# Side-chain chemistry at a nanobody interface with a *Mucilaginibacter galii* protein

An exposed loop beside a helical surface poses two chemical problems for a binder. The loop's backbone groups need hydrogen-bond partners to replace the water they lose, while the helix's nonpolar side chains need a complementary shape. Such a site, on an entry-fusion complex component from *Mucilaginibacter galii*, was examined here with a 113-residue nanobody. All structures and all effects on binding came from calculation, not experiment.

Target sequence: MMFGFLIIILFVVWYKNSTKKDPIELEYLNYLNNMGDKNFFCYNNKLSLKKYVEENIVPYLPEQVEIIYLNGKTPESDYPEVVISKMLYGLKLYDGYPHLIKIRSGVTTEISINNDVFNCINQHKDINPILFKIYTFFDLG

Starting nanobody: QVQLVESGGGLVQPGRSLRLSCAASGYSLSKFAVAWYRQAPGKQRELVASIIRGNKIEYADSVKGRFTISRDNGKNTVYLQMNSLKPEDTAVYYCNVIPLNYWGQGTQVTVSS

Here is the predicted structure of the unmutated complex.
């Protein structure tokens, strides 16, 4: 009985069909590959954090870091909304905002600094170590 | 390695002017937050003036209207023009890139009769 070969053939066909890339995913990956190196600092409209971030972090970020502000679900960015939304959807999000995102050779790397900022606020610590961490993550010094 | 070299300090009479320069090597200042600090003997280092994101300029209240910070991107140099100098401006002046912790030797400014 060739039942084992039929099952293998069916799994191979299914596997090839399952790995067919979604057109939106292909557009996104192509966009990433053409963007060059990018650095994004993302924060949201949570009131307790927004003021602190805008007064103590954003003014001291280098111009090579692009700011993405989320006013609710709508990102404020000059990039196509589909690209920014796909990027933000991919974040590993249980840690919360602010989030750092960098793109190098079409590959996205990300980290949350929510806990760092929260600890800094609550313990009344100098923000400079967090700014150093941001600069280091973005390969800027 | 990043190096920052301050210059232009000296001994001057009250009411006179000095222009401090900060030349950077190993690091481009043109797109970063840059600042001048000063430290008088026995006192903590304090922020004097800064150019931050969006080219926004901030001054300490004690120098506002008298000091001007500027940047020459072609020379990778930051300046502090200090007018109407007072004895309380006497200090060692340092430049730095916020938040980086690279401190040079500074330049001494002494304002005395």
């Amino acid at each position: 009985m060739m039942f084992g070969f039929l099952i293998i053939i069916l799994f191979v066909v299914w596997y090839k069909n399952s790995t067919k890339k979604d057109p939106i995913e292909l557009e996104y990956l192509n966009y990433l590959n053409n963007m060059g190196d990018k650095n994004f600092f993302c924060y949201n409209n949570k009131l307790s954090l927004k003021k602190y971030v805008e007064e103590n972090i954003v003014p001291y970020l280098p111009e090579q870091v692009e700011i993405i502000y989320l006013n609710g679900k709508t990102p404020e960015s000059d990039y196509p909304e589909v690209v920014i939304s796909k990027m933000l959807y991919g974040l590993k999000l249980y840690d919360g905002y602010p989030h750092l995102i960098k793109i190098r050779s079409g590959v996205t790397t990300e980290i949350s600094i929510n806990n760092d900022v929260f600890n800094c606020i609550n313990q009344h610590k100098d923000i400079n170590p967090i700014l150093f961490k941001i600069y280091t993550f973005f390969d800027l010094g | 390695q990043v190096q920052l070299v301050e210059s232009g300090g000296g001994l001057v009479q009250p009411g006179r002017s000095l222009r401090l320069s900060c030349a950077a090597s190993g690091y481009s200042l043109s797109k970063f937050a840059v600042a001048w600090y000063r430290q008088a003997p026995g006192k903590q280092r304090e922020l004097v003036a800064s150019i931050i994101r969006g080219n926004k300029i901030e001054y300490a209240d004690s120098v506002k209207g008298r000091f001007t910070i500027s940047r020459d991107n072609g020379k990778n140099t930051v300046y502090l023009q200090m007018n109407s100098l007072k004895p309380e401006d006497t200090a060692v002046y340092y430049c730095n890139v916020i938040p980086l912790n690279y401190w040079g030797q500074g330049t001494q400014v002494t304002v005395s009769s």

Residues are numbered sequentially along each chain, without an antibody numbering scheme. The nanobody's CDR1 and CDR2 loops lay along the target's V58–I67 stretch, which runs from a helix through a loop into a strand. CDR3 reached the helix bearing target L131, F132 and Y135. Each variant was built on, and compared with, the current lead, initially the starting design.

## CDR2 and CDR1 beside the target loop

R53K, in CDR2, was predicted to weaken binding greatly. The arginine had packed against target V58, P59 and I67, shared a main-chain hydrogen bond with P59, and bonded to the backbone of L61, P62 and V65. The lysine variant could not be placed reliably. Lysine keeps the charge but lacks the flat guanidinium group that donates hydrogen bonds in several directions, so charge alone was apparently insufficient.

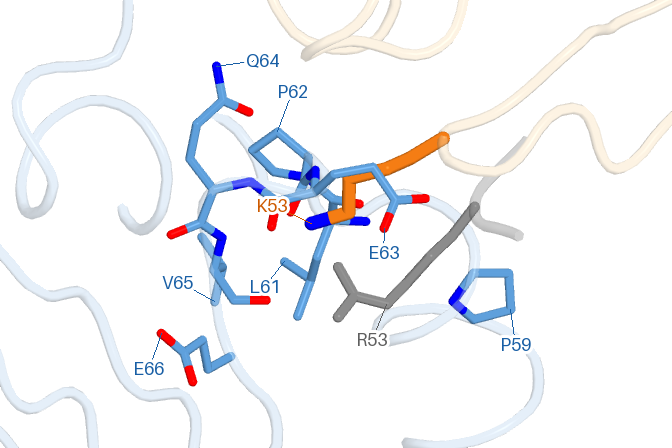
R53K laid onto the earlier design's pose, with the old side chain gray, the new one orange, and target P59 and L61–E66 blue. These views use one predicted model apiece and draw its polar contacts as dashes; the text counts only contacts that most of the models share.

L29I, in CDR1, left predicted binding essentially unchanged. Neither isomer made a lasting contact with the target, which may explain why moving the branch point mattered little. The change was not retained.

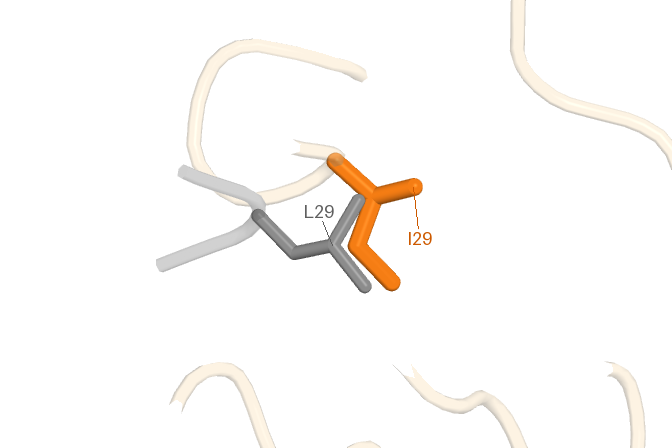
L29I, with no target residue near enough to be drawn.

R53H was strongly disfavored by the calculation, which found no dependable pose. Histidine can donate hydrogen bonds, but it is shorter than arginine and mostly neutral. It probably could not span the backbone groups of target L61, P62 and V65.

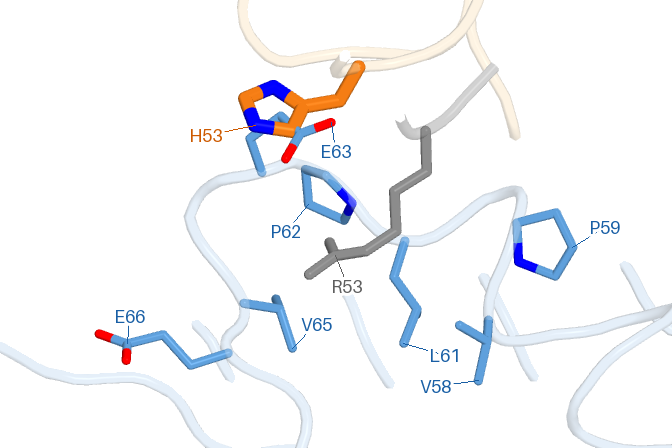
R53H laid onto the earlier design's pose, near target V58, P59, L61–E63, V65 and E66.

With G54E, the nanobody was predicted to bind far more weakly. The glycine's backbone had hydrogen-bonded to target E63, whereas the variant's placement was uncertain. Glutamate may have brought like charges together, or disturbed a CDR2 turn that needed glycine's conformational freedom.

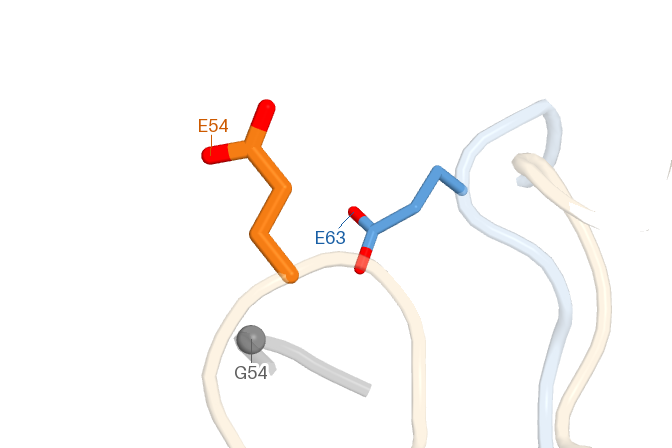
G54E laid onto the earlier design's pose, beside target E63.

## CDR3 at the helix and CDR2 at the loop

P99M, in CDR3, was predicted to weaken binding sharply. Proline had rested against target L131 and Y135, and no trustworthy arrangement emerged with methionine. Since both are nonpolar, the long, flexible side chain may simply have suited this spot less well than a compact one.

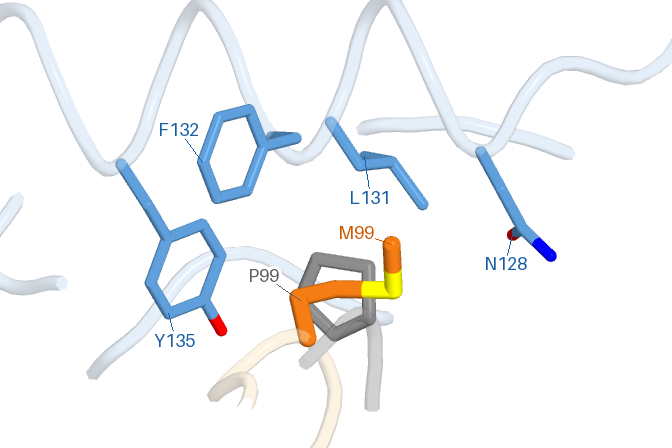
P99M with target N128, L131, F132 and Y135.

I52L and P99V, made together, were predicted to strengthen binding. Leucine kept isoleucine's contacts with target P59 and Y60, and valine kept proline's with L131 and Y135. Nanobody R53 also gained packing against L61, and L100 against Y135. This suggested a closer fit with similar chemistry, although neither change could be credited separately. Both passed into the current lead.

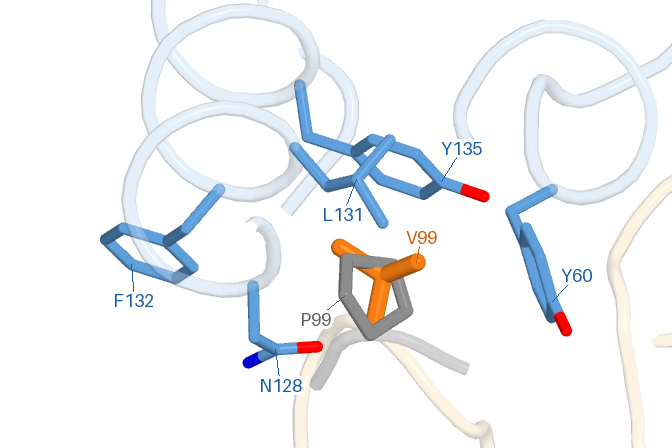
P99V with target Y60, N128, L131, F132 and Y135.

The pair R53E and V99T was heavily disfavored by the calculation and gave no credible binding geometry. Glutamate replaced a hydrogen-bond donor with a negatively charged acceptor, a poor partner for backbone carbonyls and nearby target E63. Threonine put a hydroxyl where valine had offered a methyl to L131 and Y135. The first change might have been enough, so the effect of threonine remained unknown.

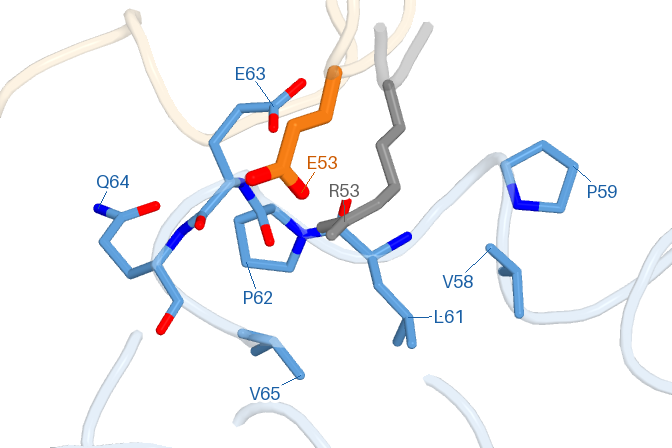
R53E laid onto the earlier design's pose, with target V58, P59 and L61–V65.

A variant combining R53M and L100I was predicted to bind much more weakly, and its pose was unresolved. Methionine resembles arginine's nonpolar stem but cannot donate side-chain hydrogen bonds to the target loop. L100 had touched target F132, Y135 and G141, and whether isoleucine would serve there could not be separated from the loss of arginine.

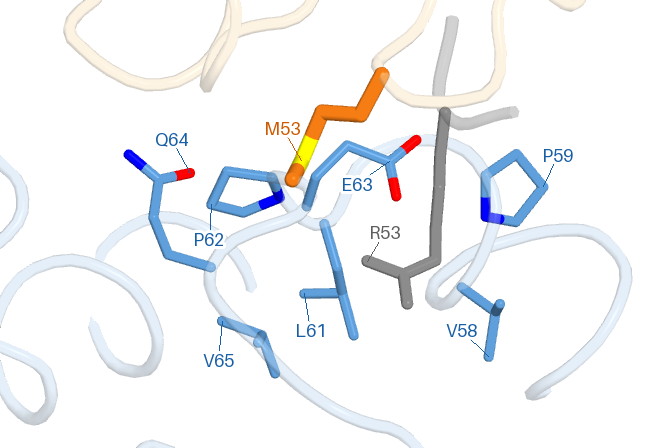
R53M laid onto the earlier design's pose, with target V58, P59 and L61–V65.

R53G brought a large predicted weakening of binding. Glycine could in principle keep the main-chain bond to target P59, but it had no side chain to pack against V58 and I67 or to bond with the loop. The calculation settled on no convincing complex, suggesting that the main chain alone could not hold this contact.

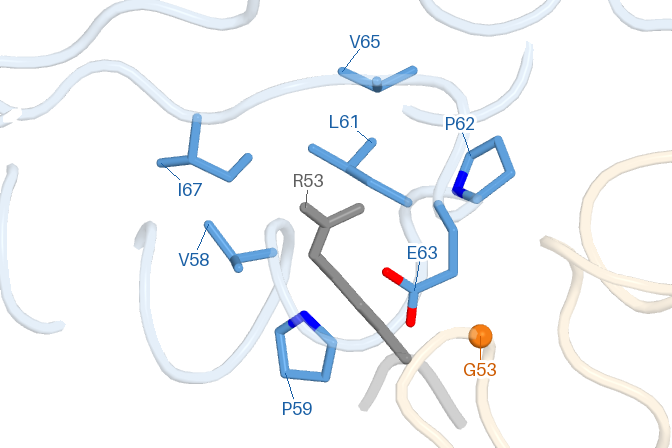
R53G laid onto the earlier design's pose, with target V58, P59, L61–E63, V65 and I67.

## The central stretch of CDR1

K31G was favored by the calculation. Lysine had packed against target E63 and Q64 and shared a main-chain hydrogen bond with E63. Glycine kept only that bond, and nanobody R53 lost its packing against L61, but the backbone of neighboring S30 gained a hydrogen bond to Q64. Removing the side chain perhaps let CDR1 settle more comfortably against the loop, outweighing any attraction between lysine and E63. The change joined the current lead.

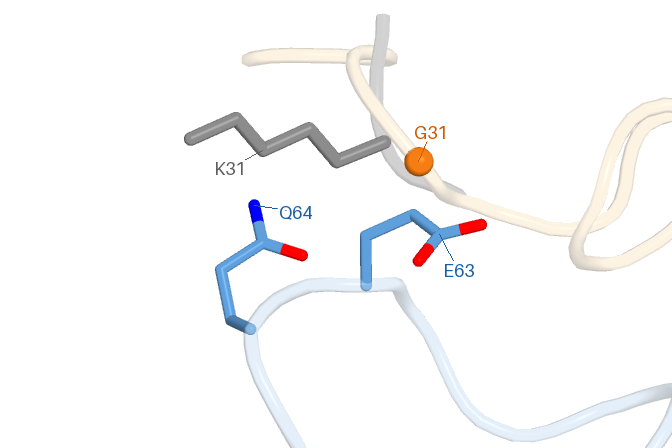
K31G beside target E63 and Q64.

A33P was predicted to tighten binding. Alanine had touched only target Y60, whereas proline reached Y60, L61 and P62. Nanobody R53 regained its packing against L61 and Y27 hydrogen-bonded to the backbone of G141, though L100 lost contact with F132. The ring plausibly filled more of this nonpolar patch while stiffening CDR1. This variant became the current lead.

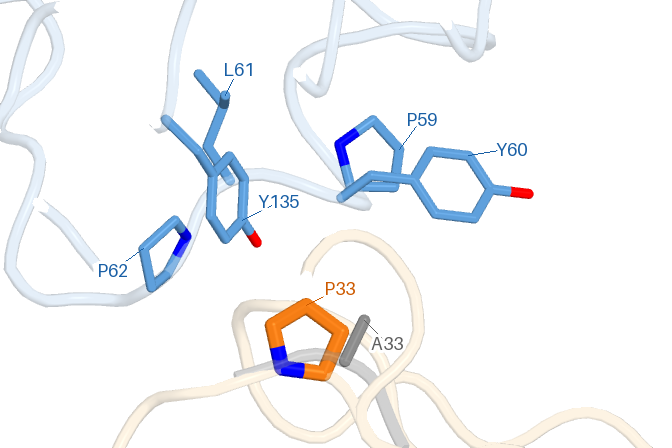
A33P with target P59–P62 and Y135.

## In and around CDR2

R53S was predicted to weaken binding. Serine preserved packing and the main-chain bond at target P59, as well as a hydrogen bond to the L61 backbone. The bonds to P62 and V65 disappeared, along with packing against V58, L61, E63 and I67, and nanobody G54 lost its bond to E63. A short hydroxyl side chain seemed able to perform only part of arginine's role.

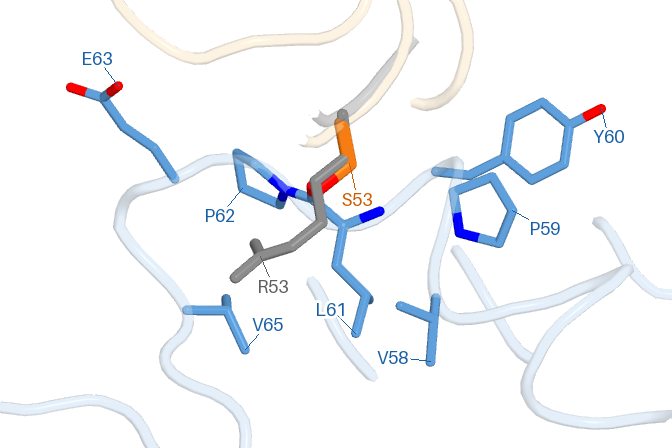
R53S with target V58–E63 and V65.

I57T made no appreciable difference to predicted binding and was not kept. Neither side chain held a consistent contact with the target. Nanobody P33 and R53 both lost their packing against target L61, which suggested that those particular contacts contributed little.

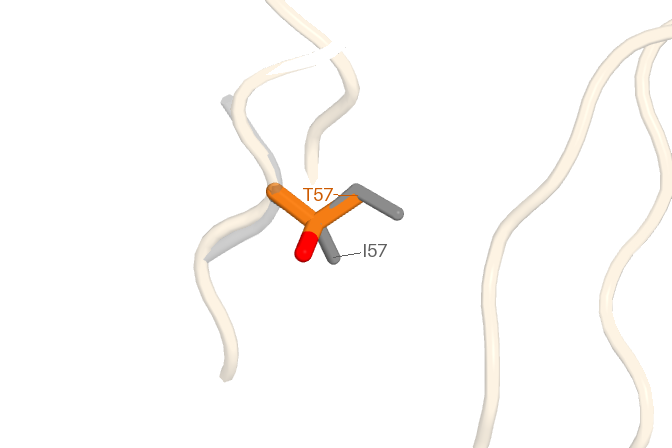
I57T, with no target residue within drawing range.

The R53I variant was predicted to bind more weakly. Isoleucine kept the main-chain bond to target P59 and packed against P59, P62 and E63, but made none of the bonds to the L61, P62 and V65 backbone. Elsewhere, nanobody Y27 shifted from G141 to L140, L100 regained F132, and P33 lost L61. Nonpolar bulk apparently could not replace the polar network. Serine and isoleucine cost less than the earlier replacements, but they were tested in a lead with a different CDR1, so their milder penalties need not mean that they were better substitutes.

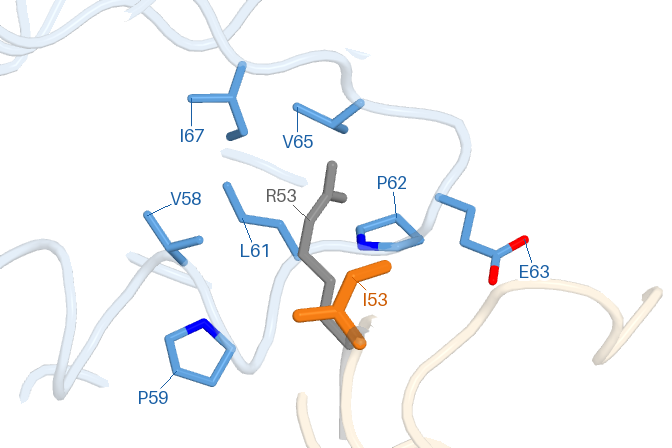
R53I with target V58, P59, L61–E63, V65 and I67.

## CDR1 and the target's C-terminus

S30I was neither favored nor disfavored by the calculation. Serine and isoleucine both bonded to target Q64 through the nanobody's backbone, so the side chain appeared to matter little. Serine was retained.

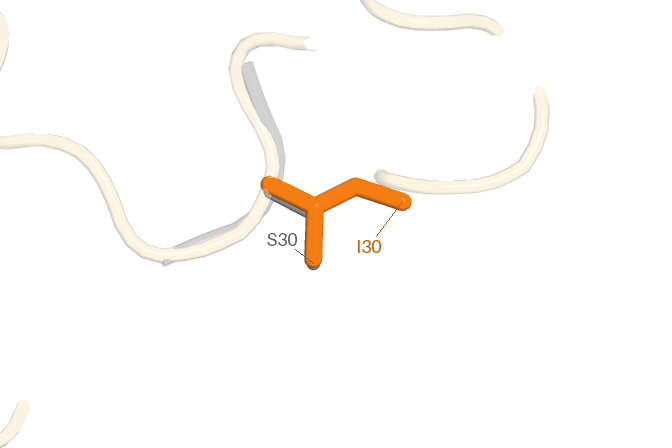
S30I, with no target residue close enough to appear.

Predicted binding stayed about the same with Y27H. Tyrosine had packed against the target's terminal G141 and hydrogen-bonded to its backbone, whereas histidine only grazed L140. Nanobody L100 gained a contact with L140, which may have compensated, or the chain end may have contributed little in the first place. Tyrosine was kept.

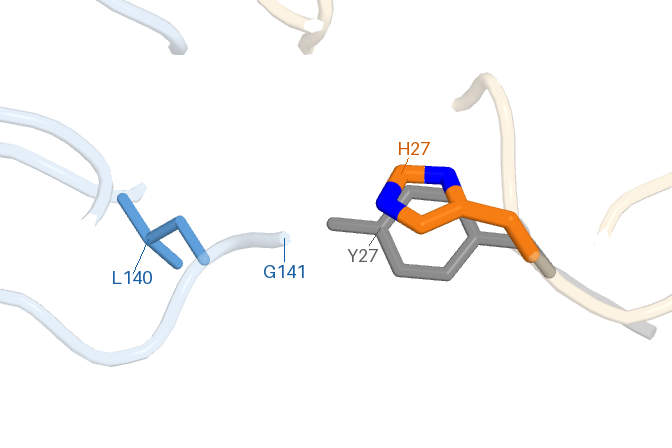
Y27H with target L140 and G141.

## What the target asks of a binder

The best design carried K31G, A33P, I52L and P99V. It was predicted to bind far more tightly than the starting nanobody, with a confidently modelled interface.

Final nanobody: QVQLVESGGGLVQPGRSLRLSCAASGYSLSGFPVAWYRQAPGKQRELVASILRGNKIEYADSVKGRFTISRDNGKNTVYLQMNSLKPEDTAVYYCNVIVLNYWGQGTQVTVSS

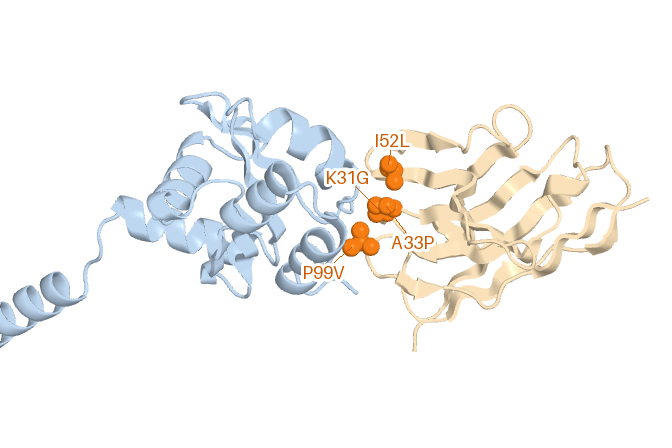
The final complex, with the target pale blue, the nanobody pale orange, and side chains that differ from the start as orange spheres.

Above all, the predictions favored arginine at nanobody position 53, where it combined packing along the target's V58–I67 stretch with hydrogen bonds to the backbone of L61, P62 and V65. Every replacement tried was disfavored, including lysine. Glycine was preferred to lysine at position 31 and to glutamate at 54, both positions meeting target E63 through their main chains.

Around this polar center, the predictions favored modestly sized nonpolar side chains: proline at 33 against target Y60–P62 and, as a pair, leucine at 52 against P59 and Y60 with valine at 99 against L131 and Y135. Nanobody F32, I98 and L100 completed the packing around Y60, P62 and Y135, although none was varied alone. Positions 27, 29, 30 and 57 each tolerated the one substitution tried, without predicted gain. The calculations argued against removing R53, placing glutamate beside target E63 at position 54, or setting methionine against the helix at position 99.